How does an antibody hold a surface where charged side chains sit close to greasy ones? This site, on a LexA family transcriptional regulator from Chitinophagaceae, mixes the two. Covering nonpolar groups is usually rewarded, while covering a charge is costly unless it gets a partner. Every structure and change in binding here comes from computation, and none has been observed at the bench.

Target: MDARDYFSPAGNEDRALPASLEAVDESTMGIDLNEQLIRNKAATFFMRVNSDAMSGAGIQEGDVVIVDRSLPPSSGKVVIASVNGELLIRRLEKQGTHGARLVPASKLAPIALDHFSEKMIWGVVTYVIHHV

Starting antibody Fv: VH: DVQLQESGPSLVKPSQTLSLTCSVTGDSRLYVFWSWIRKFPGNRLEYMGYVLGKNLPFYNPSLKSRISITRDTSKNQYYLDLNSVTTEDTATYYCANDDELYWGQGTLVTVSA VL: DIVLTQSPATLSVTPGNSVSLSCRASQSVDDLLHWYQQKSHESPRLLIKFADELDSGIPSRFSGSGSGTDFTLSINSVETEDFGMYFCQQTLRTIDTFGGGTKLEIK

Predicted complex (target, then binder):
């Protein structure tokens, strides 16, 4: 009998629950996503993704992203940035003291940002809500 | 090149809302940071906030919830609303564009009973 | 908040002489430091952007230098139309801050 074919999700225990899954919070009756996901409600916005530029990072066209405008934009964060009159979703990569790049997770080319300012970054993406 | 022009009342009573309009002329199609700055008596400047694109505002925390900046792209205008003013809000108000550091001519607003 | 401290507060100069104005930031602003001239009852006039880039139409007697925390505006051979207020602005953070200004006046 293959253990992968047999579950006991009712808390039966040591039999075959895959190591790849576990309950998030067994001590709480429910999860309030606003409480769990939103650090600063007044600075938090929900935005629909309208491109595949970040598809390699698991952010697909049609997804909803949670954007926190109170977070400082640091290197490595996925951000909403303003470039040439457009809002783009990209990974921010800082380059030394004066430069930055907006890096896609796709075949698109990175965009160089001369004279990088935090104003160019409207907000930091903290979560993706993807409907399967 | 763009040109920015402030308009609105020059006198506002305490506790009222100060409402100003910035009219934008010229080719503004690539510009997205539309801001308000004020200069107090004594020459201190304060950056009040901006609206990014159509409706994505960011405000100086010093103004808390008193400030609203909105934009009407069909009229090529954006607006400042400052609620519950006091005499300490007396200043010259400038609209500005942060993309190219353009400034309007400024309008003096006096808050007086 | 990034505090910009300008010195001196007032600078008296005879036309034809050269001057330098200082702007010091409380923390690095990289090169996102801009210089303005403002005369009475006028809007600010951009002189130098990004620490050292002369704005279009500004006379070459104006120049800027510095990066990080220490910035200088230089006026080579001051002319009578140069008298007025000068201030710096940082645009690194989402909320700009401005220096207190230097008044350039005739000696």
């Amino acid at each position: 009998m293959d253990a992968r074919d047999y579950f006991s999700p009712a808390g039966n225990e040591d039999r075959a629950l895959p190591a790849s899954l576990e309950a998030v919070d067994e001590s709480t009756m429910g999860i309030d996503l606003n409480e769990q996901l939103i650090r600063n409600k007044a600075a938090t916005f929900f935005m629909r993704v309208n491109s595949d530029a970040m598809s390699g990072a698991g952010i697909q066209e049609g997804d909803v992203v949670i954007v926190d405008r109170s977070l400082p934009p640091s290197s490595g964060k996925v951000v909403i940035a303003s470039v040439n009159g457009e809002l783009l979703i990209r990974r921010l990569e800082k380059q030394g003291t004066h430069g930055a790049r907006l890096v896609p997770a796709s075949k698109l080319a990175p965009i160089a940002l001369d004279h990088f300012s935090e104003k160019m970054i409207w907000g930091v993406v903290t979560y993706v809500i993807h409907h399967v | 090149d763009v040109q920015l022009q402030e308009s609105g009342p020059s006198l506002v009573k305490p506790s009222q809302t100060l409402s100003l309009t910035c009219s934008v002329t010229g080719d503004s199609r690539l510009y997205v940071f539309w801001s308000w700055i004020r200069k107090f008596p004594g020459n201190r400047l304060e950056y009040m906030g901006y609206v990014l694109g159509k409706n994505l505002p960011f405000y100086n925390p010093s103004l808390k919830s008193r400030i609203s900046i909105t934009r009407d792209t069909s009229k090529n205008q954006y607006y400042l609303d400052l609620n519950s003013v006091t005499t300490e809000d007396t200043a010259t108000y400038y609209c500005a564009n942060d993309d190219e550091l353009y400034w309007g001519q400024g309008t003096l607003v006096t808050v007086s009973a | 908040d990034i505090v910009l401290t300008q010195s001196p507060a007032t600078l008296s100069v005879t036309p034809g002489n050269s001057v330098s104005l200082s702007c010091r930031a409380s923390q690095s602003v990289d090169d996102l430091l801009h210089w303005y001239q403002q005369k009475s009852h006028e809007s600010p006039r951009l002189l130098i952007k990004f620490a050292d880039e002369l704005d279009s139409g500004i006379p070459s007697r104006f120049s800027g230098s510095g990066s990080g925390t220490d910035f200088t505006l230089s006026i080579n051979s001051v002319e009578t139309e140069d008298f007025g207020m000068y201030f710096c602005q940082q645009t690194l953070r989402t909320i700009d801050t401005f220096g207190g200004g230097t008044k350039l006046e005739i000696k």

H: and L: mark heavy- and light-chain residues, numbered sequentially along each chain, and residues without a prefix belong to the target. At the start, the heavy chain's CDR-H2 loop lies against Arg69, Ser82, Leu87 and Trp122. H:Asp98 and L:Asp96 form salt bridges with Lys119, and L:Arg93 forms one with Glu118, while other light-chain residues surround His115. Each mutant is built on the best design so far, the working design, and compared with it.

Would ordering H:L56M with L:D30S give us a better binder? Prediction: no, an equivalent one.

In CDR-H2, methionine covers Leu87 and Trp122 just as leucine does. In CDR-L1, serine replaces an aspartate resting against Thr97 and hydrogen bonds to that residue's backbone and to His98. The new bonds may simply replace ones made with water. Neither mutation is kept.

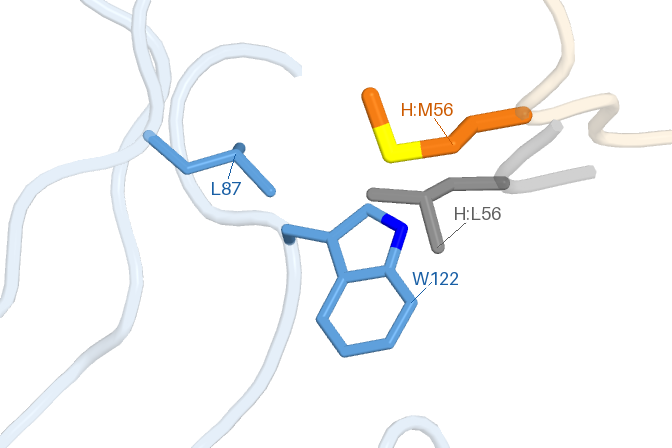
H:L56M beside Leu87 and Trp122, with the old side chain in gray, the new one in orange and target residues in blue. Dashes in these pictures mark polar contacts in a single prediction; a bond that most other predictions lack is treated as absent in the text.

Should H:Y50L with L:D96N count as a downgrade? Prediction: yes, a severe one.

This mutant cannot be placed on the target with confidence. In the working design, H:Tyr50 only grazes Lys119, while L:Asp96 in CDR-L3 pairs with its charge. Neutralizing that partner is a plausible cause, though losing the aromatic ring could also matter.

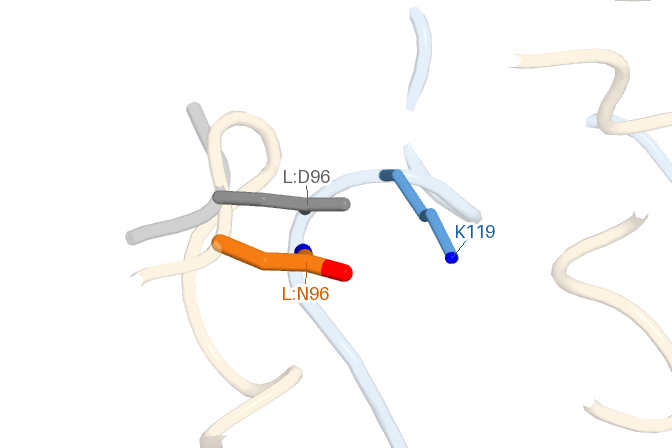
L:D96N shown with Lys119.

Is H:F58D with L:T91D a stronger binder or a weaker one? Prediction: stronger.

In CDR-H2, a phenylalanine lying against Arg69 becomes an aspartate that forms a salt bridge with it. L:Asp91 keeps threonine's backbone hydrogen bond to Ser117 and adds negative charge near Lys119. CDR-H1 also engages: H:Arg29 meets Gly85, and the H:Tyr31 backbone hydrogen bonds to Ser82 and Gly85, although H:Tyr47 loses its bond to Lys119. Better charge matching may explain the gain, but the credit belongs to the pair. Both mutations enter the working design.

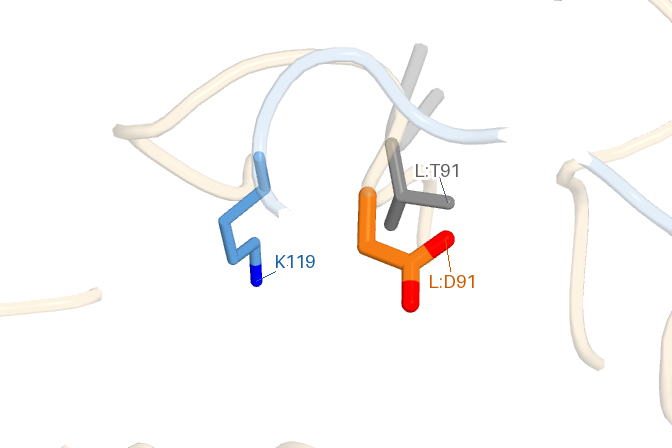
L:T91D shown with Lys119.

Would H:L56F with L:L32M hurt the antibody's grip? Prediction: no, it should hold steady.

H:Phe56 extends leucine's contact with Trp122 to Phe45 and Met47. In CDR-L1, L:Met32 adds Phe116 to the existing contacts with His115 and Ser117. Meanwhile H:Asp98 settles against Lys119 and H:Leu52 leaves Ser82. Touching more residues brings no net gain here, and the working design stays.

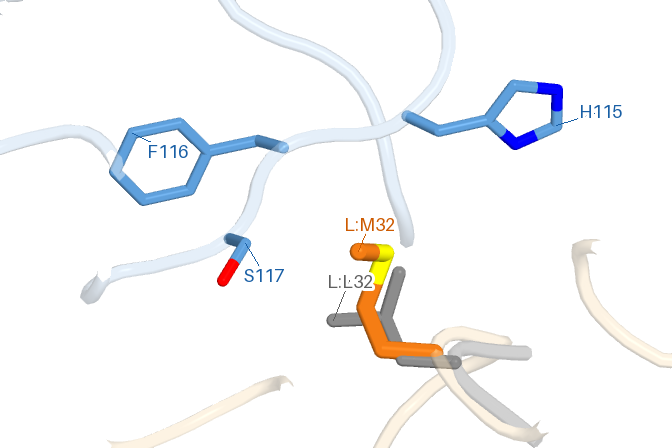
L:L32M beside His115, Phe116 and Ser117.

Which binds more tightly, the working design or its H:Y50F, H:P57Q mutant? Prediction: the mutant.

Removing the hydroxyl at H:50 gives up a hydrogen bond to Arg69, and the ring now rests against Trp122. Nearby in CDR-H2, a proline brushing Arg69 becomes a glutamine brushing Trp122. H:Asp58 and H:Asp98 also gain close contact with Arg69 and Lys119, respectively. A nonpolar ring may suit the tryptophan, and replacing proline may let the loop relax. Both mutations are carried forward.

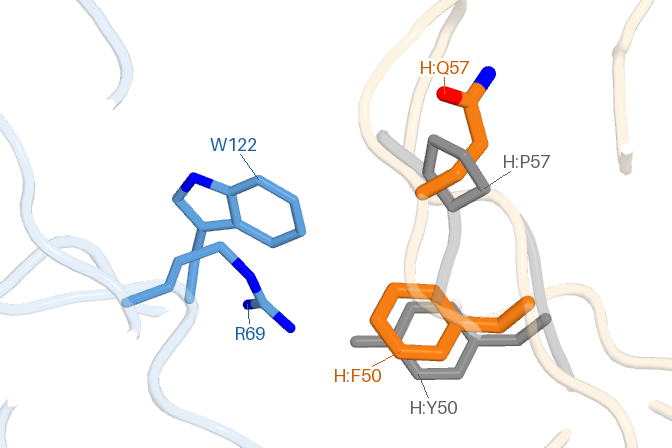
H:Y50F and H:P57Q with Arg69 and Trp122.

Is H:F50Y with H:L52I better, worse or a tie? Prediction: worse.

The restored tyrosine trades Trp122 for its old hydrogen bond to Arg69, while isoleucine at H:52 contacts Trp122 in place of leucine's Ser82. This fits a preference for phenylalanine at H:50, though isoleucine's branching close to the backbone could also be unwelcome. Both are dropped.

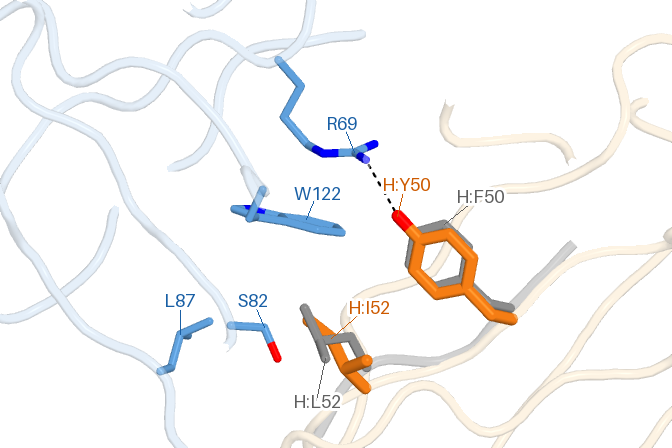
H:L52I and H:F50Y among Arg69, Ser82, Leu87 and Trp122.

Would ordering H:Y31R with H:F33L get us a better binder? Prediction: no, a much worse one.

In CDR-H1, H:Tyr31 lies along Gly85, Glu86 and Leu87, with backbone hydrogen bonds to Ser82 and Gly85. Arginine retains only a glancing contact with Gly85. Leucine at H:33 keeps Lys119 but loses Ser82. H:Val32 picks up Gly85, but H:Arg29, H:Asp98 and L:Leu92 all lose contacts. The aromatic rings probably help seat this loop, so even backbone bonds can depend on side chains.

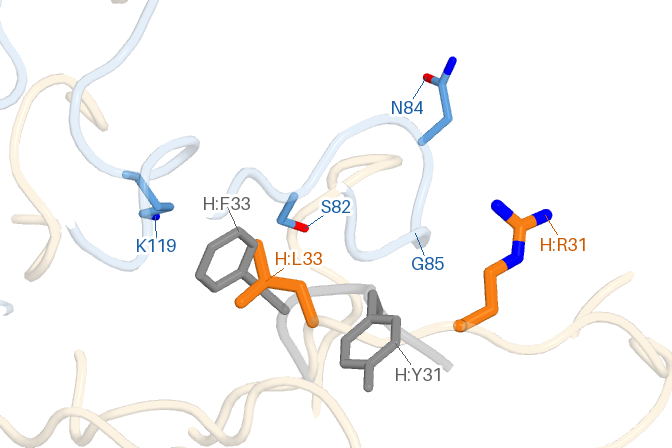
H:Y31R and H:F33L near Ser82, Asn84, Gly85 and Lys119, with the old binder laid onto the new pose.

Is H:R29G with H:D58N a step down? Prediction: yes, a long step.

Glycine at H:29 loses arginine's contact with Gly85 and may loosen CDR-H1. H:Asn58 stays against Arg69 but has no charge for a salt bridge. H:Phe50 also leaves Trp122, and H:Asp98 and L:Leu92 lose contacts with Lys119. With both loops altered, the damage cannot be assigned to either mutation.

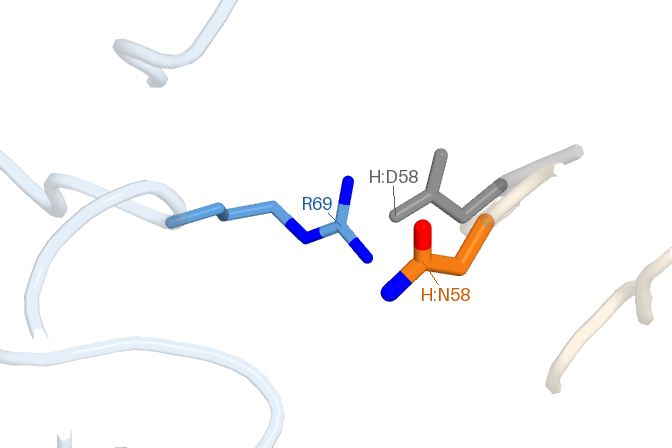
H:D58N beside Arg69.

Which describes H:R29Y with H:D99N, stronger or weaker? Prediction: weaker.

Tyrosine rests on Gly85 as arginine does, and H:99 in CDR-H3 only skims Ser82 as either aspartate or asparagine. However, H:Tyr31 no longer lies snugly on Gly85, and L:Leu92 loses its backbone bond to Lys119. The cost may be indirect, since contacts at the mutated positions do not explain it.

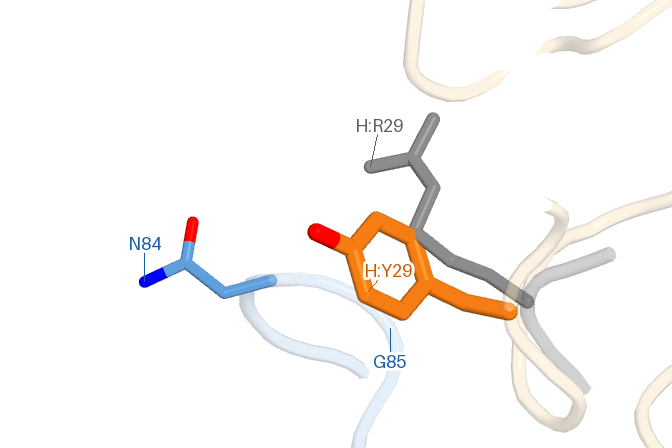
H:R29Y near Asn84 and Gly85.

Would H:Y31R with H:L56V loosen the hold on the target? Prediction: yes, drastically.

No reliable arrangement of the complex emerges. The mutations remove the tyrosine lying along Gly85 to Leu87 and shorten the side chain covering Trp122. Both mutants containing H:Arg31 fare very poorly, which suggests the tyrosine matters, although it is never replaced alone.

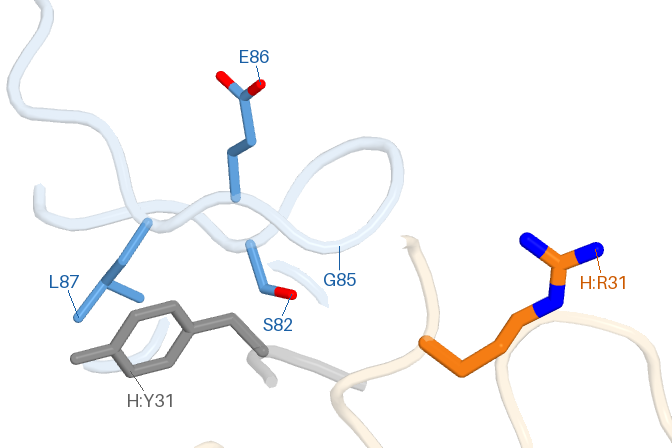
H:Y31R with Ser82, Gly85, Glu86 and Leu87, the mutant laid onto the earlier design's pose.

Does H:D58S with L:R93K bind more tightly than the working design, or the reverse? Prediction: they look equivalent.

In CDR-L3, lysine preserves arginine's salt bridge to Glu118 and nestles against it. H:Ser58 gives up the salt bridge to Arg69 and hardly reaches it. Either that bridge is dispensable or the lysine compensates, so its loss alone is an unconvincing explanation for the large drop with H:R29G and H:D58N. The working design is unchanged.

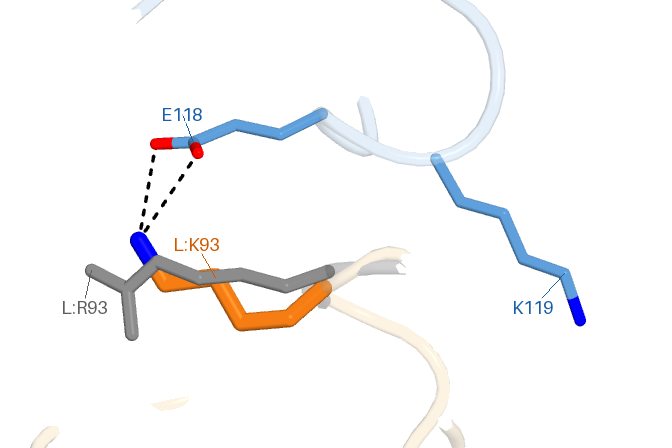
L:R93K with Glu118 and Lys119.

Which tag fits H:L30I with L:F50I: better, worse or tie? Prediction: worse.

H:30 has only slight contact with Gly85 either way. In CDR-L2, isoleucine still touches His115, but L:Leu32 and L:Glu53 lose their contacts with that histidine, and L:Leu92 loses its backbone bond to Lys119. A flat ring at L:50 may position His115 for its other partners better than a branched side chain can.

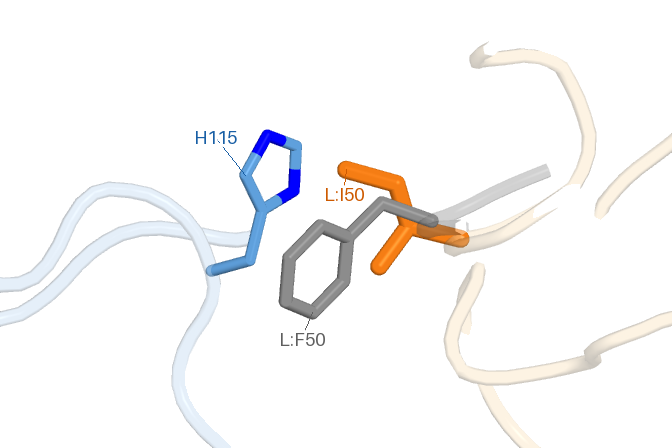
L:F50I beside His115.

Would we get a better binder by ordering H:L56M with H:E100D? Prediction: yes, a better one.

Leucine at H:56 now reaches only Trp122, whereas the longer, flexible methionine spans Met47, Leu87 and Trp122. H:100 in CDR-H3 makes no lasting target contact as either acid. Fuller coverage of the nonpolar patch is an appealing explanation, but H:L56M was part of an earlier tie, and H:Phe56 also reached further without a gain. The remodelled CDR-H2 may favor methionine, or H:Asp100 may help indirectly. Both join the working design.

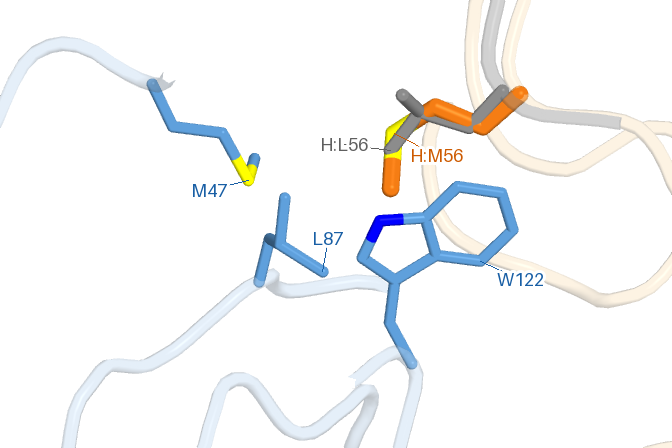
H:L56M with Met47, Leu87 and Trp122.

Should we consider L:D30L with L:T94Q a downgrade? Prediction: no, essentially a lateral move.

L:30 stays at the fringe of Thr97 and His98, whether acidic or nonpolar. In CDR-L3, threonine just brushes Arg69 and Lys119, while glutamine leans on Lys119. L:Leu92 loses its backbone bond to that lysine, perhaps offsetting the new contact. Neither mutation is adopted.

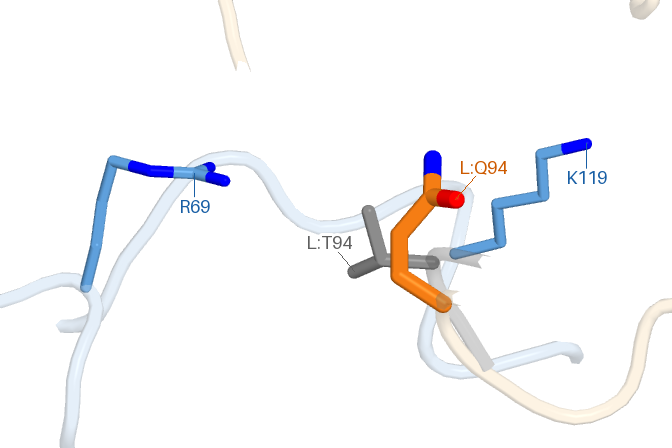
L:T94Q near Arg69 and Lys119.

Is L:D31F with L:F50Y the stronger binder or the weaker? Prediction: the weaker.

In CDR-L1, phenylalanine still contacts His98 and His115 but cannot make aspartate's hydrogen bond to His115. L:Tyr50 stays against that histidine, while L:Leu32 loses touch with it. Replacing a polar partner with a bulky ring is the likelier problem.

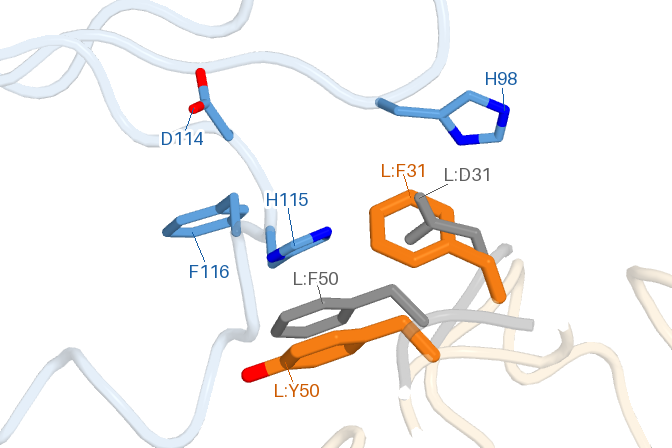
L:D31F and L:F50Y among His98, Asp114, His115 and Phe116.

Would H:L52M with L:F50Y weaken the grip? Prediction: no, it should stay about the same.

H:Met52 keeps leucine's contact with Ser82 and adds Trp122, and L:Tyr50 lies against His115 as phenylalanine does. Tyrosine appears tolerated, which points toward L:D31F as the liability in the previous mutant. The working design stands.

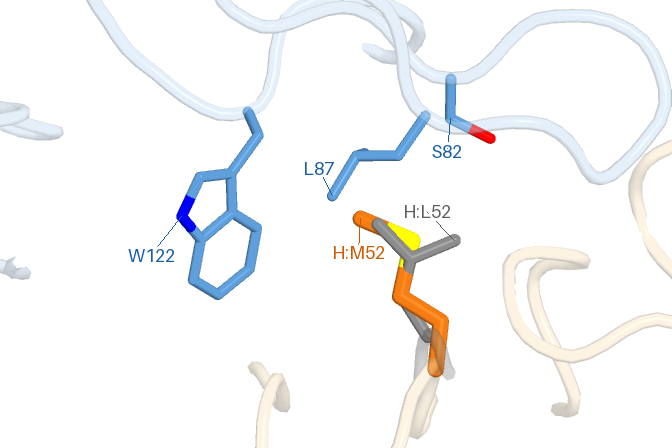
H:L52M with Ser82, Leu87 and Trp122.

The best design overall carries H:Y50F, H:L56M, H:P57Q, H:F58D, H:E100D and L:T91D. It is predicted to bind far better than the start, with a confidently modelled interface.

Final design: VH: DVQLQESGPSLVKPSQTLSLTCSVTGDSRLYVFWSWIRKFPGNRLEYMGFVLGKNMQDYNPSLKSRISITRDTSKNQYYLDLNSVTTEDTATYYCANDDDLYWGQGTLVTVSA VL: DIVLTQSPATLSVTPGNSVSLSCRASQSVDDLLHWYQQKSHESPRLLIKFADELDSGIPSRFSGSGSGTDFTLSINSVETEDFGMYFCQQDLRTIDTFGGGTKLEIK

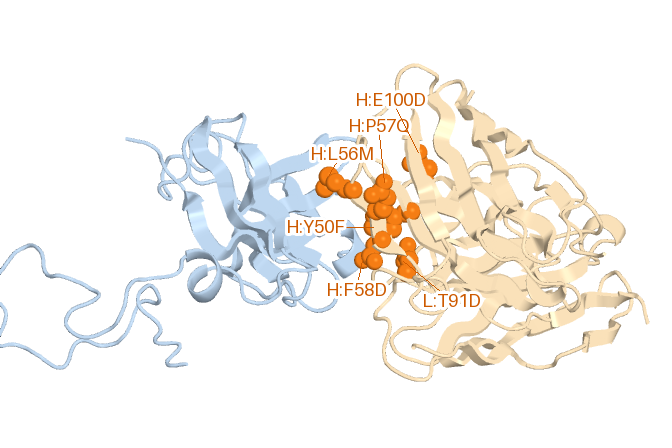
The whole final complex, with the target in pale blue, the binder in pale orange and side chains that differ from the start as orange spheres.

What does this target want? Because the mutations come in pairs, single-position preferences remain inferences. The predictions favor nonpolar cover for Met47, Leu87 and Trp122, with phenylalanine at H:50 and methionine at H:56. They favor aromatic rings at H:31 and H:33 to seat CDR-H1 around Ser82 and Gly85, with arginine retained at H:29.

On the polar side, they favor aspartates at H:98, L:91 and L:96 around Lys119, and arginine or lysine at L:93 for Glu118. Aspartate at H:58 suits Arg69, though its salt bridge may be optional. His115 appears to prefer an aromatic ring at L:50 and hydrogen-bonding partners at L:31 and L:53.

The predictions argue against arginine at H:31, glycine at H:29, neutralizing L:Asp96 and putting a bulky nonpolar group at L:31. They also give little reason to chase extra contacts at the fringe, such as at L:30, where very different side chains fare alike.